User: The target is a YCII-related domain-containing protein from Microbacterium: MTGEVEENAGMMQFDDLVFVRLIRVADRPTLDAAEGTRVQDAHLAYIHELWRRGVLIAAGPVDDGGEVVGISVMTCPMEEARVLVAADPGVQAGRFTPELTAWQVPAGMLVGGPGVPPRSVAEVLGNS

The starting antibody Fv, numbered sequentially along each chain, is: VH: QVQLQESGGGLVNLGGSMTLSCVASGFRSNYNLYSWVRQTPEKTLELVAAILPAYDLRYYPDTLKGRVTISRDNAKKTLYLQMSSLNFEDTALYYCARRNNRKGAFEYWGQGTTVTVSS VL: DIELTQSPPSLPVSLGDQVSISCRSSQSYNPNNEIAILHWYLQKPGQSPKLVIYKVSNRLSGVPDRFSGSGSGTDFTLKISRVAAEDLGLYFCSQTVLLRRTFGSGTKLEIK

Here is the predicted structure of the unmutated complex.
């Protein structure tokens, strides 16, 4: 239990992250405000729960006119991330599809901050 | 530095259509709630449409549904309002407005653009 | 769904008066766990509306302390303790629920 577990002494360490892109489903129908809010609330609550469990350190919307509508950074292994992201209520409702990329970052370079992700559209809009 | 500038108003025929634009500049982030609010000749304020672009959510009053569309071109930082089947009750001063995150209120308003519907 | 009733519709005053403007909401409770939030705006002639009070009682930066907002449930009040010339104009309350905004009918504060 010695030489092989030396961690390649002198080698830089990397953190293994999962970079998640949520891709807009082409030609998806527009939901009415109430239905759209319910789906978005479920998605936000799910993202908050992943963050609370410690497997997600960043998440946010993308609105640049392109296909990507959200990005997340997860800290769990890829196989687990695949399962967790597939269970996203937004994915299950056909609003977006996930694309996952293995992403290595120098150890400690990217860590979760003190920010708390919202649980609902009402929380984002400050309706407390 | 923060500015909202409406354009596209004018005289339109009964039953016609209009498209209004609002350039929203100087904001630190473009992720927020945007809306069109109109003021009638009687000075009544009413919401015409709202959009939360980040979540692809839109709201229209029931009386306007089906003939109003709000949209945002993020690259141009421009908010749009399209309204069709115009009637005399649509004559108004049209403002664009943007919410303040912490206050939850529409703190930022443009100067408005006037739409006059005539026969 | 929400109606806001403002009173009075016109409020003639002398400078230095203390005045109150009332705003009554048709609904204080949102069954979808949405919290209705009430704001006050002042619109001077030829200008766009300007926020004065947000979330019932909070003055916007730069608004004098002679302005105060209060209320709960369905009944809300804007009070101006010593009306100044720059306070004259059209006052609106507004209630927000998610993306929806409702405006009161307006109260014109003017010199008698």
């Amino acid at each position: 239990m010695t030489g092989e577990v030396e961690e390649n002494a002198g080698m830089m360490q990397f953190d293994d992250l999962v970079f998640v892109r949520l891709i807009r489903v082409a030609d998806r129908p527009t939901l009415d405000a109430a239905e759209g809010t319910r789906v978005q609330d479920a998605h936000l609550a799910y993202i908050h729960e992943l963050w609370r469990r410690g497997v997600l350190i960043a998440a946010g919307p993308v609105d640049d006119g392109g296909e990507v509508v959200g990005i997340s950074v997860m800290t769990c292994p890829m196989e687990e991330a695949r399962v967790l992201v597939a269970a996203d209520p937004g994915v299950q409702a056909g609003r977006f599809t996930p694309e996952l990329t293995a992403w290595q970052v120098p150890a400690g370079m990217l860590v979760g901050g003190p920010g708390v992700p919202p649980r609902s559209v009402a929380e984002v809009l400050g309706n407390s | 530095q923060v500015q909202l500038q409406e354009s596209g108003g004018g005289l339109v025929n009964l039953g016609g259509s209009m498209t209004l634009s609002c350039v929203a500049s100087g904001f630190r982030s473009n992720y927020n709630l945007y809306s069109w609010v109109r003021q009638t000749p009687e000075k009544t304020l009413e919401l015409v449409a709202a959009i939360l672009p980040a979540y692809d959510l839109r709201y229209y009053p029931d009386t306007l549904k089906g003939r109003v569309t709000i949209s945002r071109d993020n690259a141009k930082k421009t908010l749009y309002l399209q309204m069709s089947s115009l009637n005399f009750e649509d004559t108004a001063l049209y403002y664009c407005a943007r919410r303040n995150n912490r206050k939850g209120a529409f703190e930022y308003w443009g100067q408005g653009t006037t739409v006059t519907v005539s026969s | 769904d929400i109606e806001l009733t403002q009173s009075p519709p016109s409020l003639p005053v002398s400078l230095g008066d203390q005045v109150s403007i009332s705003c009554r909401s048709s609904q204080s409770y949102n069954p979808n766990n949405e919290i209705a939030i009430l704001h006050w705006y002042l619109q001077k002639p030829g200008q766009s509306p300007k926020l004065v009070i947000y979330k019932v009682s909070n003055r916007l930066s730069g608004v004098p302390d002679r302005f105060s907002g209060s209320g709960s449930g369905t009944d809300f009040t804007l009070k101006i303790s010593r009306v100044a010339a720059e306070d004259l104009g059209l006052y609106f309350c507004s209630q927000t629920v998610l993306l929806r905004r409702t405006f009161g009918s307006g109260t014109k504060l003017e010199i008698k």

Advisor: All structures and changes in binding here are predictions, not measurements.

User: Is heavy Tyr31 to Leu likely to harm binding?

Advisor: No, it is likely beneficial, and this variant becomes the parent. In CDR-H1, tyrosine only grazes target Pro61 and Asp63, whereas leucine packs against Pro61. A compact hydrophobic side chain may fit the proline ring better. Heavy Asn30 also settles against target Asp63, and heavy Asp56 trades a salt bridge with target Arg24 for one with Arg95.

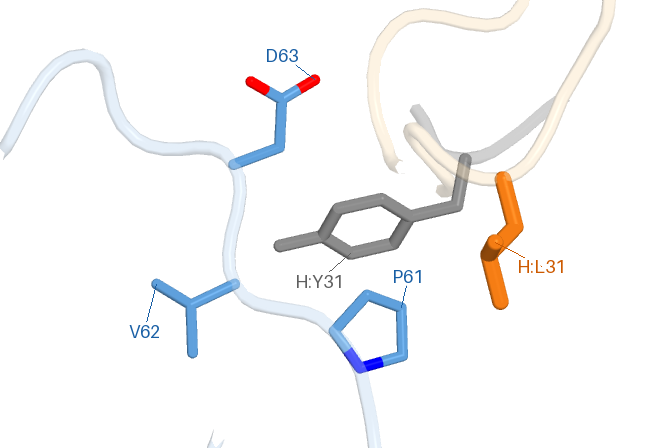
Heavy Tyr31 to Leu beside target Pro61, Val62 and Asp63, with the old side chain gray, the new one orange and target residues blue. Here and below, any dashes link polar atoms that lie close in one sampled model; the discussion ignores those that don't recur across predictions.

User: With heavy Asp56 to Glu, would the modelled complex be more or less stable?

Advisor: About equally stable in the prediction, so the parent stays. This CDR-H2 acid keeps its salt bridge to target Arg28 and switches its other partner from Arg95 to Arg24. The target's arginine cluster seems to accommodate either length of acid.

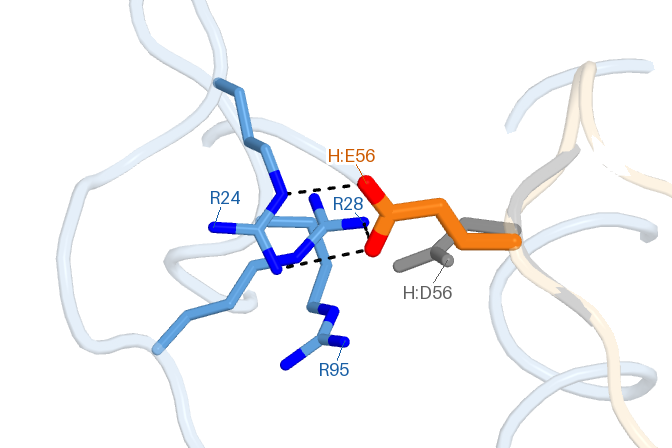
Heavy Asp56 to Glu with target Arg24, Arg28 and Arg95.

User: Does light Asn32 to Asp leave predicted affinity intact?

Advisor: Yes, predicted affinity is intact, and the parent is unchanged. Neither residue at this CDR-L1 position makes a lasting contact with the target, so the new charge has no evident partner.

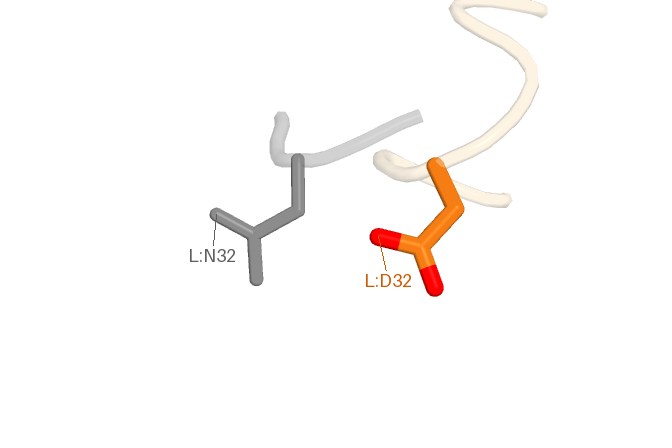
Light Asn32 to Asp, with the old binder overlaid on the new pose and no target residue near enough to draw.

User: Would you expect light Asn32 to Tyr to loosen the binder's hold?

Advisor: No, the expected hold is about the same, and Asn32 stays. Even the large aromatic ring finds no steady purchase on the target.

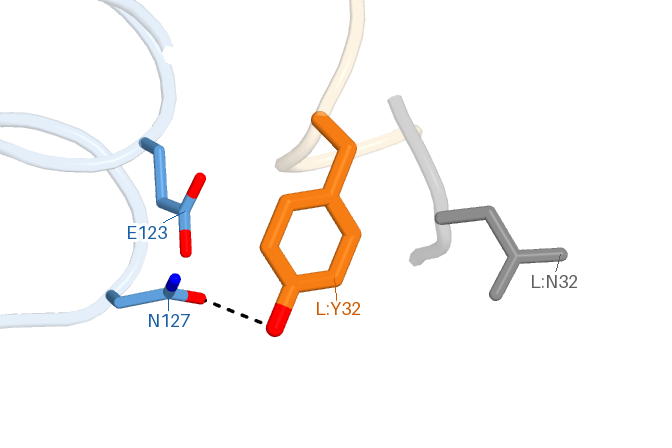
Light Asn32 to Tyr near target Glu123 and Asn127, with the old binder overlaid on the new pose.

User: Is light Leu99 to Arg predicted to make the binder stick better?

Advisor: No, predicted binding is worse, so the edit is dropped. The CDR-L3 leucine brushes target Leu125, and arginine loses even that. A charge may be unwelcome beside this hydrophobic spot, though so faint a contact does not fully explain the result.

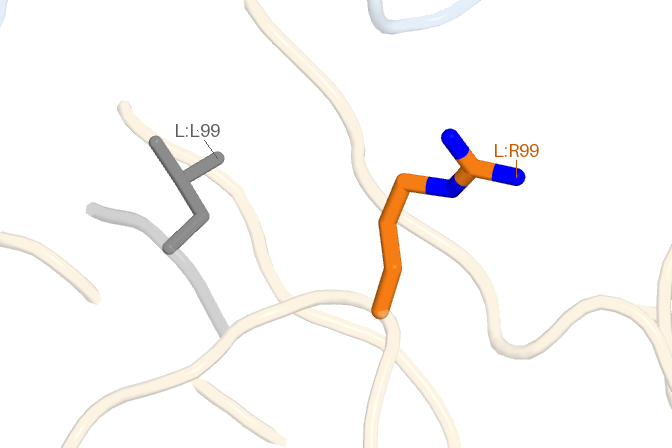
Light Leu99 to Arg, with the old binder overlaid on the new pose and no target residue within drawing range.

User: Is light Val97 to Ser likely to be harmful?

Advisor: No, likely neutral, and the parent stands. This CDR-L3 valine only skims target Asn127, while serine makes no consistent contact. That light touch apparently contributes little.

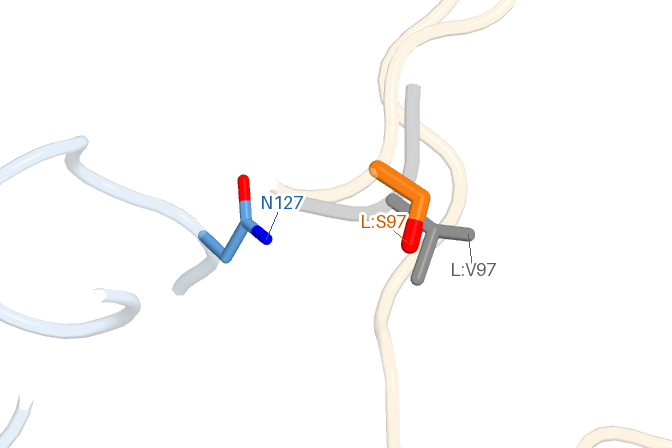
Light Val97 to Ser beside target Asn127.

User: Would light Glu34 to Arg make the modelled complex more or less stable?

Advisor: Its computed stability is about the same, so Glu34 remains. Both side chains at this CDR-L1 position just reach target Asn127. Neither forms a salt bridge with the target, which may be why reversing the charge matters little.

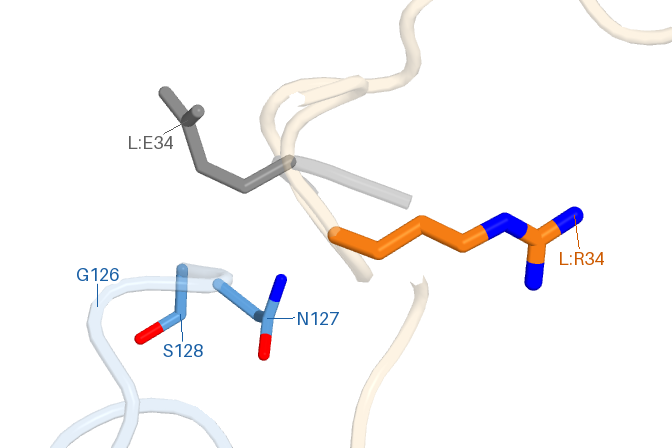
Light Glu34 to Arg with target Gly126, Asn127 and Ser128.

User: Does heavy Tyr55 to Gln preserve the computed affinity?

Advisor: No, computed affinity drops sharply, and the parent keeps tyrosine. From CDR-H2, its ring lies against target Gln40, Leu44, Pro61, Val121 and Val124, a mostly hydrophobic patch. Of these, glutamine contacts only Gln40, to which it hydrogen bonds. Light Leu98 also loses target Val121. The backbones of heavy Gln55 and Asp56 gain hydrogen bonds to target Arg95, but polar contacts apparently cannot replace the ring's broad packing.

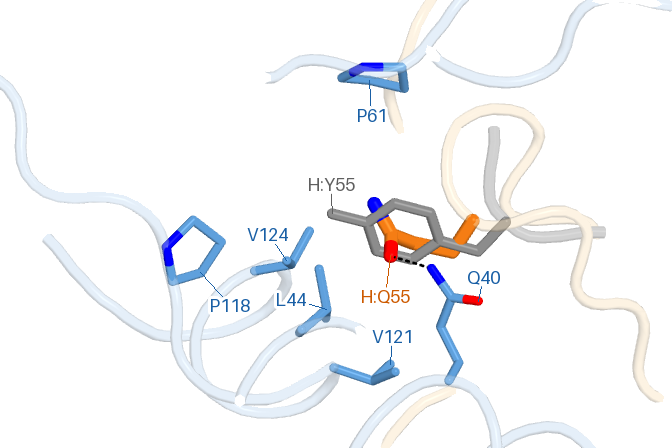
Heavy Tyr55 to Gln among target Gln40, Leu44, Pro61, Val121 and Val124.

User: Would you expect heavy Asn30 to His to weaken the hold?

Advisor: No, the predicted hold is essentially unchanged, and so the parent is kept. In CDR-H1, histidine does what asparagine does, resting against target Asp63 and hydrogen bonding to its backbone.

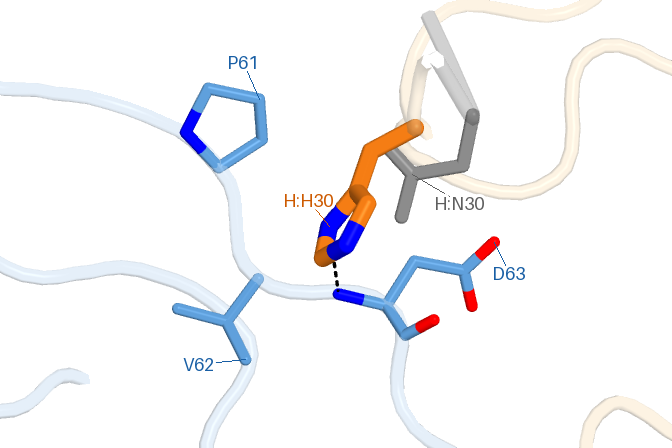
Heavy Asn30 to His beside target Pro61, Val62 and Asp63.

User: Does heavy Leu57 to Thr improve predicted binding?

Advisor: No, it makes predicted binding worse, and Leu57 stays. This CDR-H2 leucine spans target Gly36 and Thr37 on one helix and Val121 on another. Threonine keeps only Thr37, and light Leu98 loses target Val121 too. The shorter, more polar side chain seems unable to bridge the helices.

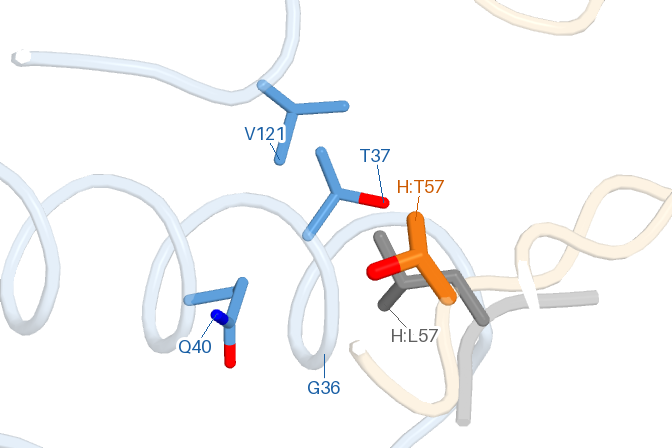
Heavy Leu57 to Thr with target Gly36, Thr37, Gln40 and Val121.

User: Is heavy Tyr55 to Ile likely to harm binding?

Advisor: Yes, likely very harmful, so it is not kept. Tyrosine covers the patch around target Leu44, Pro61 and Val124, but the isoleucine variant has no reliable pose from which to read contacts. Taken with the glutamine variant, this suggests that the ring's size and flat shape matter, and that hydrophobicity alone is not enough.

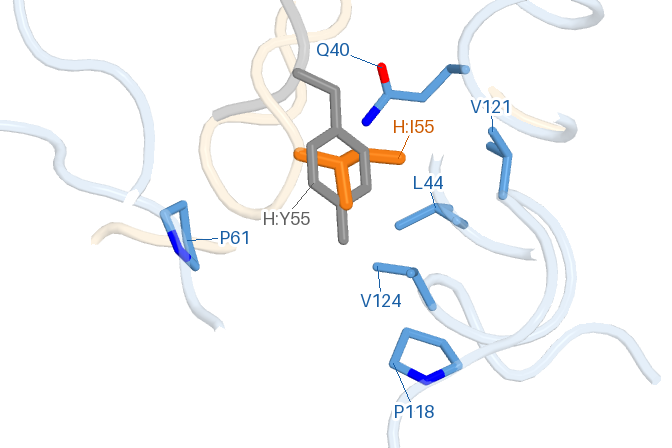
Heavy Tyr55 to Ile with target Gln40, Leu44, Pro61, Val121 and Val124.

User: If heavy Arg99 to Gln went in, would the predicted complex be more or less stable?

Advisor: It is predicted to be more stable, and this variant becomes the parent. Both residues hydrogen bond from CDR-H3 to the backbone of target Leu125, but glutamine gives up arginine's packing there. Heavy Asn101 now nestles against target Val124 and Leu125 and hydrogen bonds to the Val124 backbone. Removing the long, charged side chain may let the loop sit closer. That seems to outweigh losing heavy Asp56's salt bridge to target Arg95 and light Leu98's contact with target Val121.

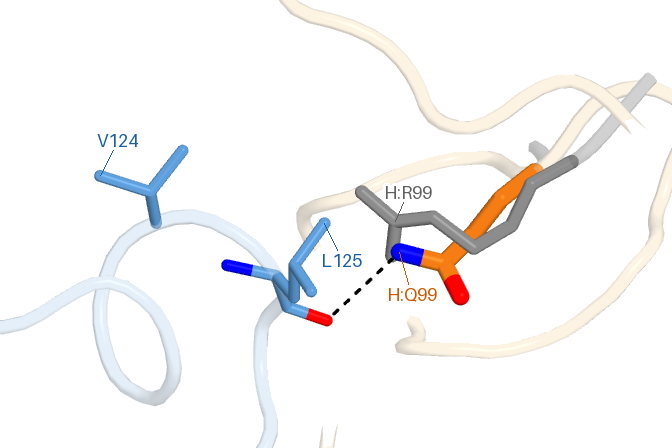
Heavy Arg99 to Gln beside target Val124 and Leu125.

User: Does heavy Asn30 to Gly leave the expected affinity intact?

Advisor: Yes, expected affinity holds, and the parent retains Asn30. Asparagine hydrogen bonds to the backbone of target Val62, and both packs against target Asp63 and bonds to it through its own backbone. Glycine merely grazes Asp63. Heavy Tyr55 gains packing against target Pro61, which might compensate.

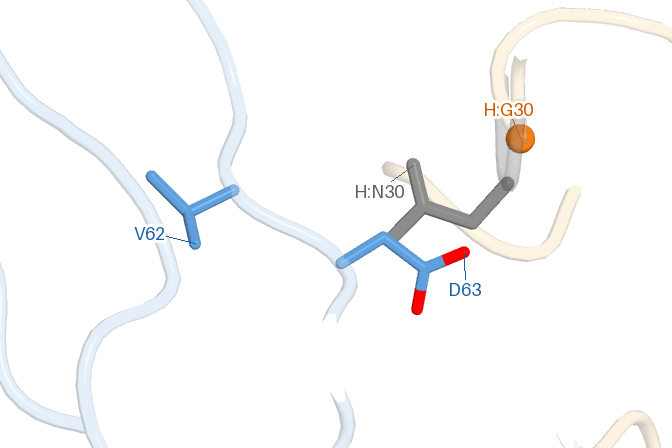
Heavy Asn30 to Gly beside target Val62 and Asp63.

User: Would you expect heavy Gly104 to Ala to loosen the hold?

Advisor: No, it is predicted to tighten it, making this variant the parent. Either residue makes only glancing contact with target Leu125 and Gly126, so the local contacts do not explain the gain. Alanine restricts backbone motion and may steady CDR-H3. Elsewhere, the backbone of light Ile35 gains a hydrogen bond to target Asn127.

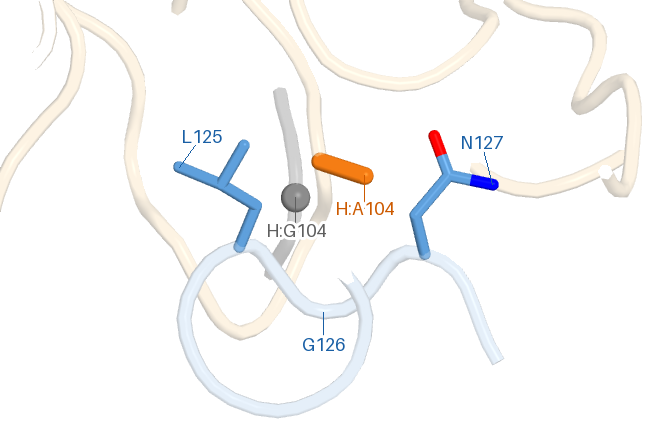
Heavy Gly104 to Ala with target Leu125, Gly126 and Asn127.

User: Which design is best overall, and what does this target want from a binder?

Advisor: The best carries heavy Tyr31 to Leu, Arg99 to Gln and Gly104 to Ala. It has a confidently modelled interface and is predicted to bind far better than the start: VH: QVQLQESGGGLVNLGGSMTLSCVASGFRSNLNLYSWVRQTPEKTLELVAAILPAYDLRYYPDTLKGRVTISRDNAKKTLYLQMSSLNFEDTALYYCARQNNRKAAFEYWGQGTTVTVSS VL: DIELTQSPPSLPVSLGDQVSISCRSSQSYNPNNEIAILHWYLQKPGQSPKLVIYKVSNRLSGVPDRFSGSGSGTDFTLKISRVAAEDLGLYFCSQTVLLRRTFGSGTKLEIK

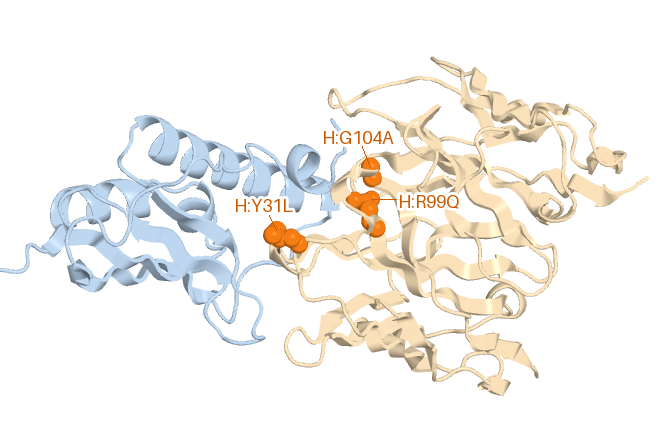
The whole final complex, with the target pale blue, the binder pale orange and side chains that differ from the start as orange spheres.

The predictions favor a hydrophobic center: an aromatic ring at heavy 55 against target Gln40, Leu44 and Val124, leucine at heavy 57 spanning the helices, and leucine at heavy 31 on target Pro61. Beside it, either acid at heavy 56 pairs with target Arg28.

Along the target's tail, from Val124 to Ser128, they favor neutral polar side chains that bond to its backbone, as heavy Gln99 and Asn101 do, with alanine at heavy 104 and support from light Ile35 and Leu98. Heavy 30 and light 32, 34 and 97 tolerate the edits tried, without predicted gain. The predictions argue against shortening heavy Leu57 to a polar residue, putting arginine at light 99 and, above all, removing the ring at heavy 55.